# Mutating a minibinder against a nucleotidyl transferase domain protein

The starting design is a 65-residue minibinder that lays its first and third helices against a polymerase nucleotidyl transferase domain-containing protein, of which the sequence below may be one domain. All structures and binding effects here are predicted by computation rather than measured in a laboratory.

Target sequence: MRLKTSKRGIKEIEYLLPKIKQHMVDTYGGRLESVVLFGSFAKNNATSGSDIDIAIILKGDVNTSREIDRIIGFISDTGLEHDELISILPVSSDDIDNSAWPLYKSLREEGVAI

Starting design: MIKFFFDPKNASYSEIYNALKYYKRSGPEDFLEALEILAEFSSSDERKRRIIELFAKFFIKAYLR

The binder's first helix brings Tyr13, Ser14 and Tyr17 against a target helix around Ile68 and Ile72, while its Lys21 and Lys24 reach the neighboring strand and loop. Its third helix covers the target's Leu80 and Leu85 and forms salt bridges with Asp77 and Asp83. Each step makes one mutation in the template, meaning the best design so far, and is judged against it.

## Step 1: binder position 53

Tyrosine in place of Glu53 is predicted to destabilize the complex. Both side chains rest on the target's Leu80, so the ring finds no new partner, and the binder's Tyr17 loses contact with the target's Ile68. The local contacts offer no clear cause.

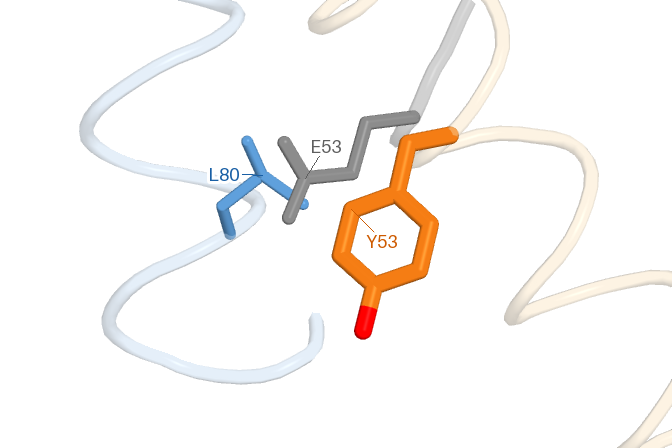
Tyrosine in place of Glu53 beside Leu80, with the old side chain gray, the new one orange and target residues blue. Each close-up shows one of several predicted models, with close polar atoms joined by dashes; some don't hold up in repeat predictions, and the text doesn't count them.

## Step 2: binder position 54

Methionine in place of Leu54 is predicted to stabilize the complex. Leucine touches the target's Gly79, Leu80 and Leu85; methionine keeps these and reaches Ile75 and Ser76, probably because its longer, unbranched chain fits further along the groove. The binder's Lys21 and Arg47 gain hydrogen bonds to the target, although its Lys24 and Phe58 lose contacts. Met54 enters the template.

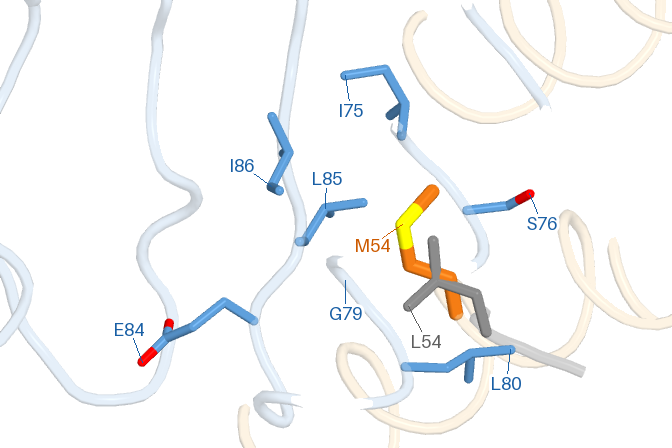
Methionine in place of Leu54, among the target's Ile75, Ser76, Gly79, Leu80 and Leu85.

## Step 3: binder position 14

With isoleucine in place of Ser14, the complex is predicted to be strongly destabilized. Serine hydrogen-bonds to the target's Asp69 through both backbone and side chain. Isoleucine still touches the target's Ser65 and Ile68 but makes neither bond. It has no hydroxyl, and its bulk may hold the backbone away from the carboxylate.

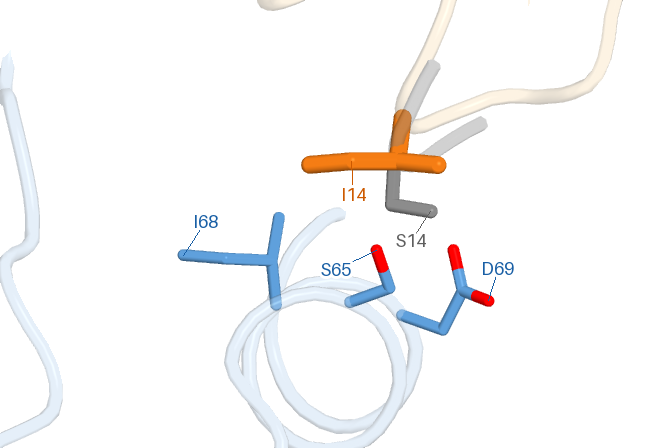
Isoleucine in place of Ser14, with the target's Ser65, Ile68 and Asp69.

## Step 4: binder position 13

Leucine in place of Tyr13 is predicted to destabilize the complex greatly. Either residue lies against the target's Ile72, but the binder's Arg47 now loses its hold on the target's Gly73 and Ser76. The broad ring may help seat both binder helices in a way leucine cannot.

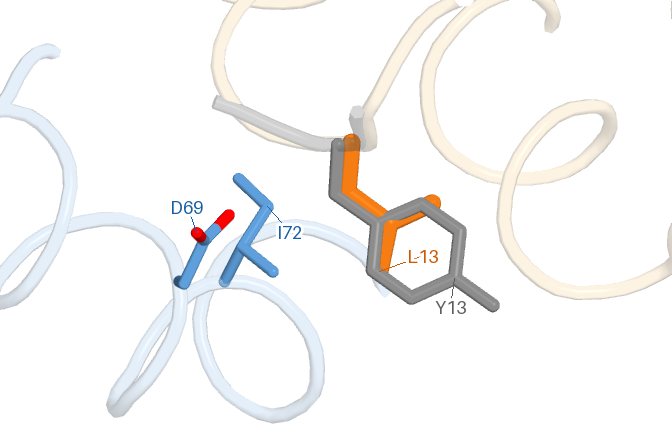
Leucine in place of Tyr13, near the target's Asp69 and Ile72.

## Step 5: binder position 17

A large predicted destabilization follows from threonine in place of Tyr17. Tyrosine packs against the target's Ile68 and Ile72 and hydrogen-bonds to the strand backbone at Ile86 and Ile88. The variant has no reliably modelled binding position, but threonine is presumably too short to span helix and strand.

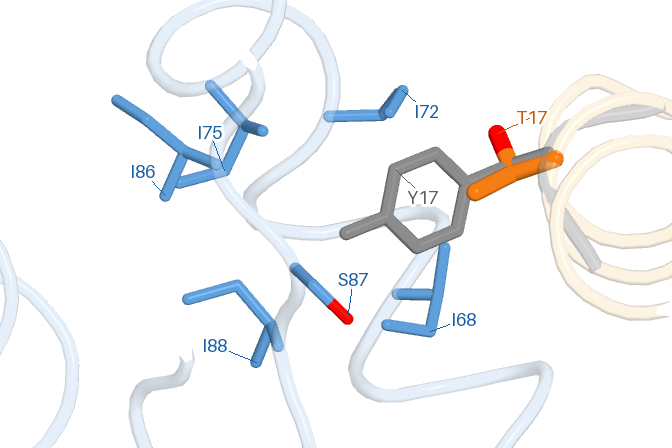
Threonine in place of Tyr17, laid onto the template's pose near the target's Ile68, Ile72, Ile86 and Ile88.

## Step 6: binder position 17

Tryptophan in place of Tyr17 is predicted to destabilize the complex severely. It preserves packing on the target's Ile68 and Ile72 and adds Ser87, yet tyrosine's bonds to the strand backbone vanish, as does the bond from the binder's Lys21 to the target's Ile88. Aromatic bulk apparently cannot replace a well-placed hydroxyl.

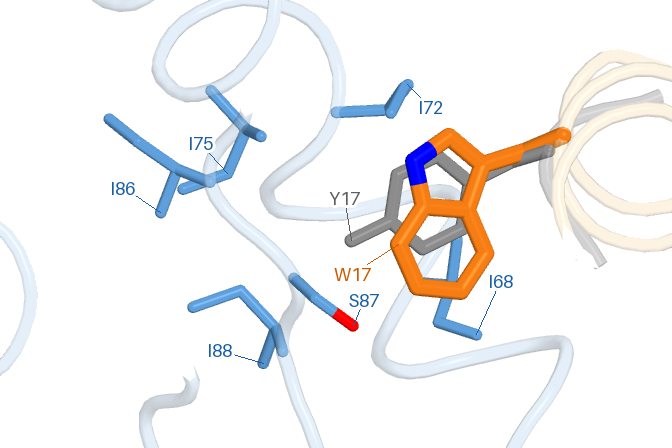
Tryptophan in place of Tyr17, with the target's Ile68, Ile72, Ile86, Ser87 and Ile88.

## Step 7: binder position 17

For arginine in place of Tyr17, the prediction is a heavily destabilized complex. Arginine touches the target's Ile68 and bonds to the Ile88 backbone, but misses Ile72 and Ile86. Together, the variants suggest that this site needs both tyrosine's flat ring and its hydroxyl, which can donate and accept hydrogen bonds.

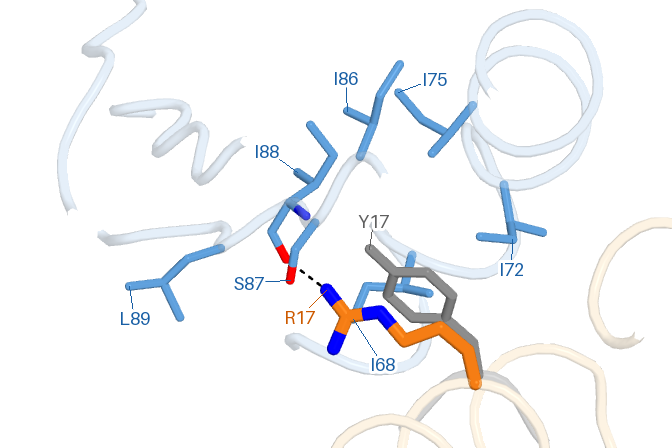
Arginine in place of Tyr17, with the target's Ile68, Ile72, Ile86 and Ile88.

## Step 8: binder position 50

Lysine in place of Arg50 is predicted to stabilize the complex. It keeps arginine's salt bridge with the target's Asp77 and its packing on Leu80. The gains lie elsewhere: the binder's Tyr17 reaches the target's Ile75, and its Pro28 and Phe59 meet the target's Met1. The smaller charged tip may let the binder settle more closely. Lys50 is carried forward.

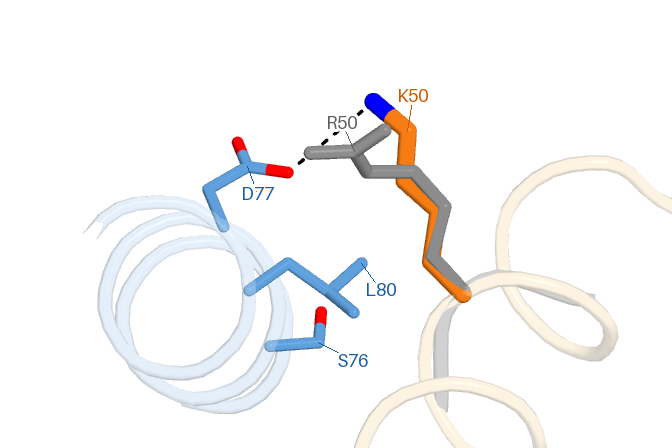
Lysine in place of Arg50, beside the target's Ser76, Asp77 and Leu80.

## Step 9: binder position 53

Aspartate in place of Glu53 is predicted to destabilize the complex. The shorter acid still touches the target's Leu80, but contacts with the target's Ile75, Met1 and Lys4 disappear elsewhere. Nothing at position 53 itself accounts for this.

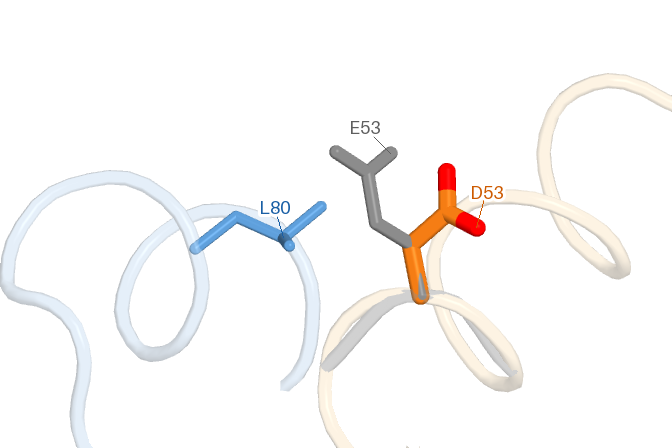
Aspartate in place of Glu53, next to the target's Leu80.

## Step 10: binder position 47

With leucine in place of Arg47, the complex is predicted to lose stability. In the template, arginine hydrogen-bonds to the target's Gly73 backbone and Ser76 and forms a salt bridge with Asp77. Leucine trades all this for nonpolar contact with the target's Ile72, which seems poor compensation on such a polar stretch of helix.

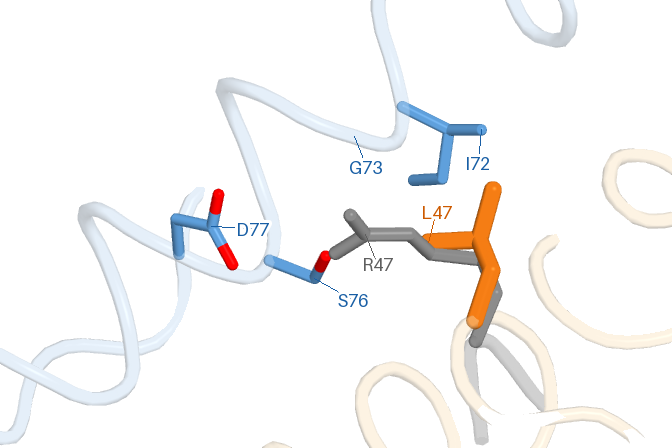
Leucine in place of Arg47, with the target's Ile72, Gly73, Ser76 and Asp77.

## Step 11: binder position 59

Tyrosine in place of Phe59 is predicted to destabilize the complex. Phenylalanine leans on the target's Met1, whereas tyrosine keeps no consistent target contact, and the binder's Pro28 and Ala62 also let go of the target's N-terminal segment. The added hydroxyl may fit poorly in this nonpolar spot.

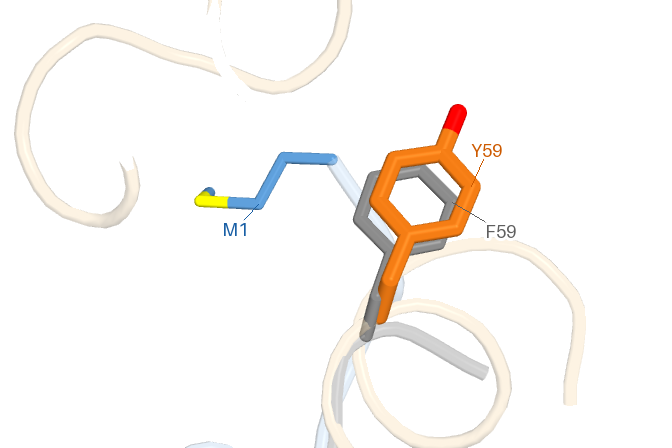
Tyrosine in place of Phe59, near the target's Met1.

## Step 12: binder position 53

Tyrosine in place of Glu53, now alongside Met54 and Lys50, is predicted to destabilize the complex sharply. Contact with the target's Leu80 persists, but the binder's Met54, Phe58 and Phe59 lose the target's Gly79, Asp51 and Met1, respectively. The ring may shift the third helix.

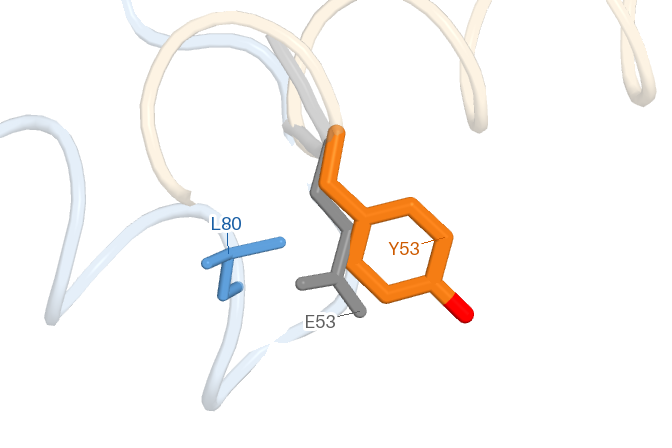
Tyrosine in place of Glu53, next to the target's Leu80.

## Step 13: binder position 59

Leucine in place of Phe59 is predicted to destabilize the complex substantially. No dependable bound arrangement emerges, so the fate of the contact with the target's Met1 is uncertain. Since tyrosine also fares worse, phenylalanine's particular shape may matter, either against the target or within the binder's own fold.

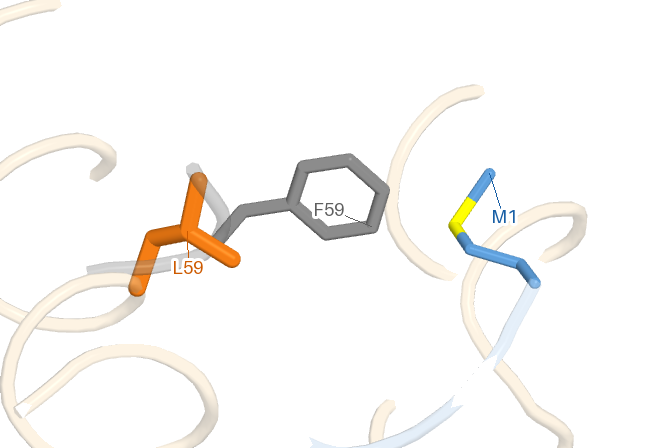
Leucine in place of Phe59, laid onto the template's pose near the target's Met1.

## Step 14: binder position 50

The complex is predicted to be greatly destabilized by tyrosine in place of Lys50. This variant cannot be placed on the target with confidence. Lysine and arginine both pair a positive tip with the target's Asp77 while resting a flexible stem on Leu80, and a rigid, neutral ring probably cannot serve both roles.

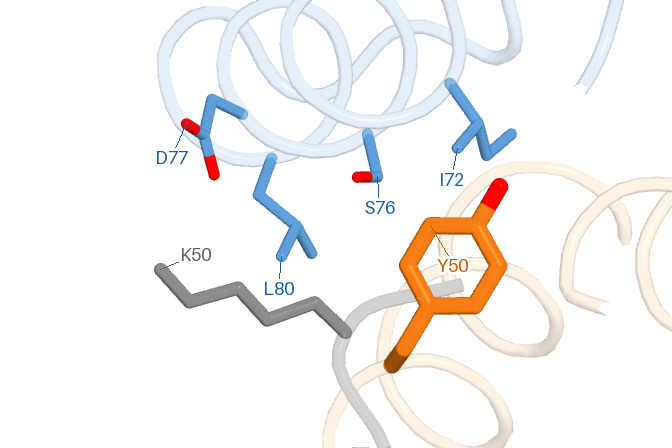
Tyrosine in place of Lys50, laid onto the template's pose near the target's Ser76, Asp77 and Leu80.

## Step 15: binder position 24

Glutamine in place of Lys24 is predicted to destabilize the complex. Lysine forms a salt bridge with the target's Asp51 and lies along Leu85, while the shorter, neutral glutamine only grazes them. The binder's Lys21 takes over pairing with Asp51 but gives up its bond to the target's Ile88, so one lysine apparently cannot cover both sites.

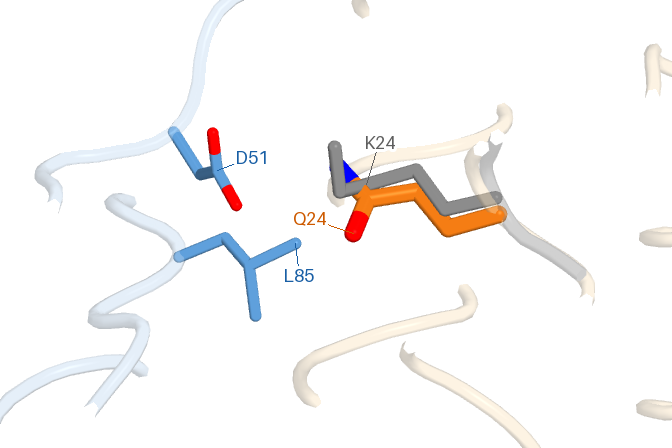
Glutamine in place of Lys24, with the target's Asp51 and Leu85.

## Step 16: binder position 18

With leucine in place of Asn18, the complex is predicted to gain stability. Asparagine only brushes the target's Thr64, Ser65 and Ile68, whereas leucine packs against Thr64, and no other contact changes. Replacing an underused amide with a nonpolar group likely buries more hydrophobic surface. Leu18 joins the template.

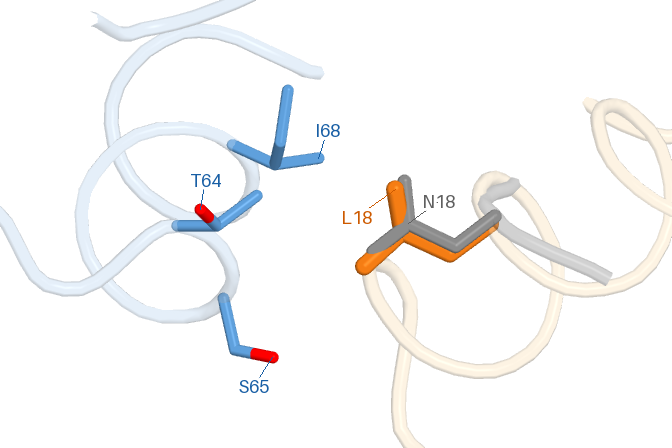
Leucine in place of Asn18, beside the target's Thr64, Ser65 and Ile68.

## Step 17: binder position 53

On the template carrying Leu18, tyrosine in place of Glu53 is predicted to destabilize the complex strongly. The target's Leu80 remains its only partner, while the binder's Pro28 and Phe59 leave the target's Met1 and its Phe58 leaves Asp51. As before, the cost appears to be indirect.

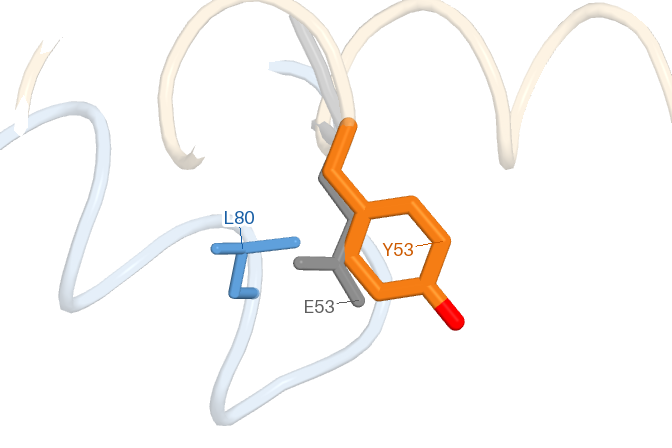
Tyrosine in place of Glu53, shown with the target's Leu80.

## Step 18: binder position 61

Isoleucine in place of Lys61 brings a large predicted destabilization of the complex. Despite sitting near the target's positive Arg8, lysine forms a salt bridge with Glu84 and a hydrogen bond to the Asp83 backbone. Isoleucine merely skims the target's Ser48, and the binder's contacts with the target's Met1 lapse at Pro28 and Phe59. Lysine's attractions seem to outweigh the nearby repulsion.

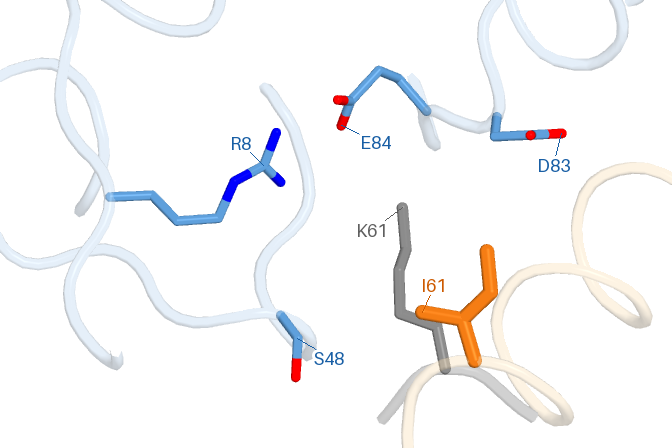
Isoleucine in place of Lys61, with the target's Arg8, Ser48, Asp83 and Glu84.

## Step 19: binder position 53

Aspartate in place of Glu53 is predicted to leave the stability of the complex essentially unchanged. Both acids touch the target's Leu80, and nothing shifts elsewhere. The penalty of step 9 does not recur on this template, so that result may depend on context. Glu53 stays.

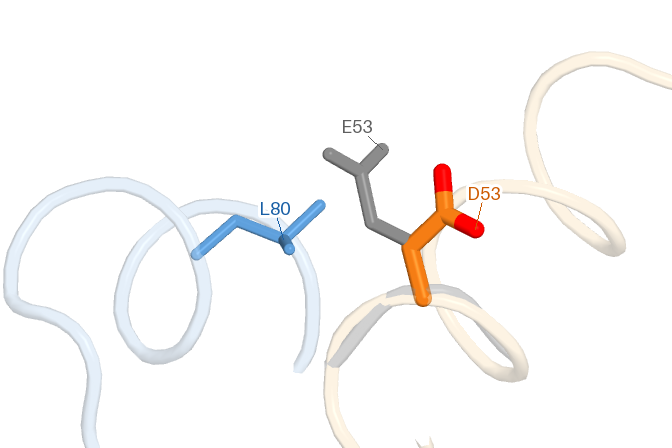
Aspartate in place of Glu53, shown with the target's Leu80.

## The resulting design

The best design carries methionine in place of Leu54, lysine in place of Arg50 and leucine in place of Asn18. Its interface is confidently modelled, and its complex is predicted to be far more stable than that of the starting design.

Final design: MIKFFFDPKNASYSEIYLALKYYKRSGPEDFLEALEILAEFSSSDERKRKIIEMFAKFFIKAYLR

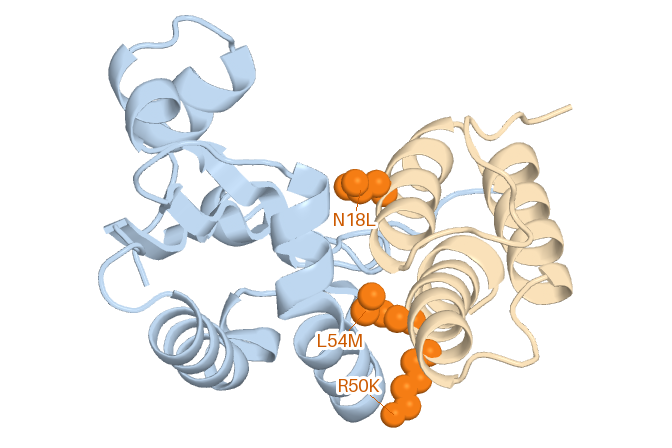
The whole final complex, with the target pale blue, the binder pale orange and side chains that differ from the start as orange spheres.

## What this target wants from a binder

The predictions favor a binder that covers the nonpolar surface between the target's helix and strand while satisfying the polar groups alongside it. On the first binder helix, Tyr17 appears central, with its ring on the target's isoleucines and its hydroxyl at the strand backbone. Position 13 favors tyrosine over leucine against the target's Ile72, position 14 a small hydrogen-bonding residue at Asp69, and position 18 leucine against Thr64. On the third helix, flexible methionine at 54 suits the groove from the target's Ile75 to Leu85, and phenylalanine at 59 suits its Met1.

Around this core, the predictions favor long, positive binder side chains facing the target's acids: Lys24 at Asp51, Arg47 and Lys50 at Asp77, and Lys61 at Glu84. They weigh against neutralizing these residues, placing bulk at 14 or replacing Tyr17 or Phe59, even with another aromatic. At binder position 53 they favor keeping glutamate, with aspartate at best its equal, and avoiding tyrosine.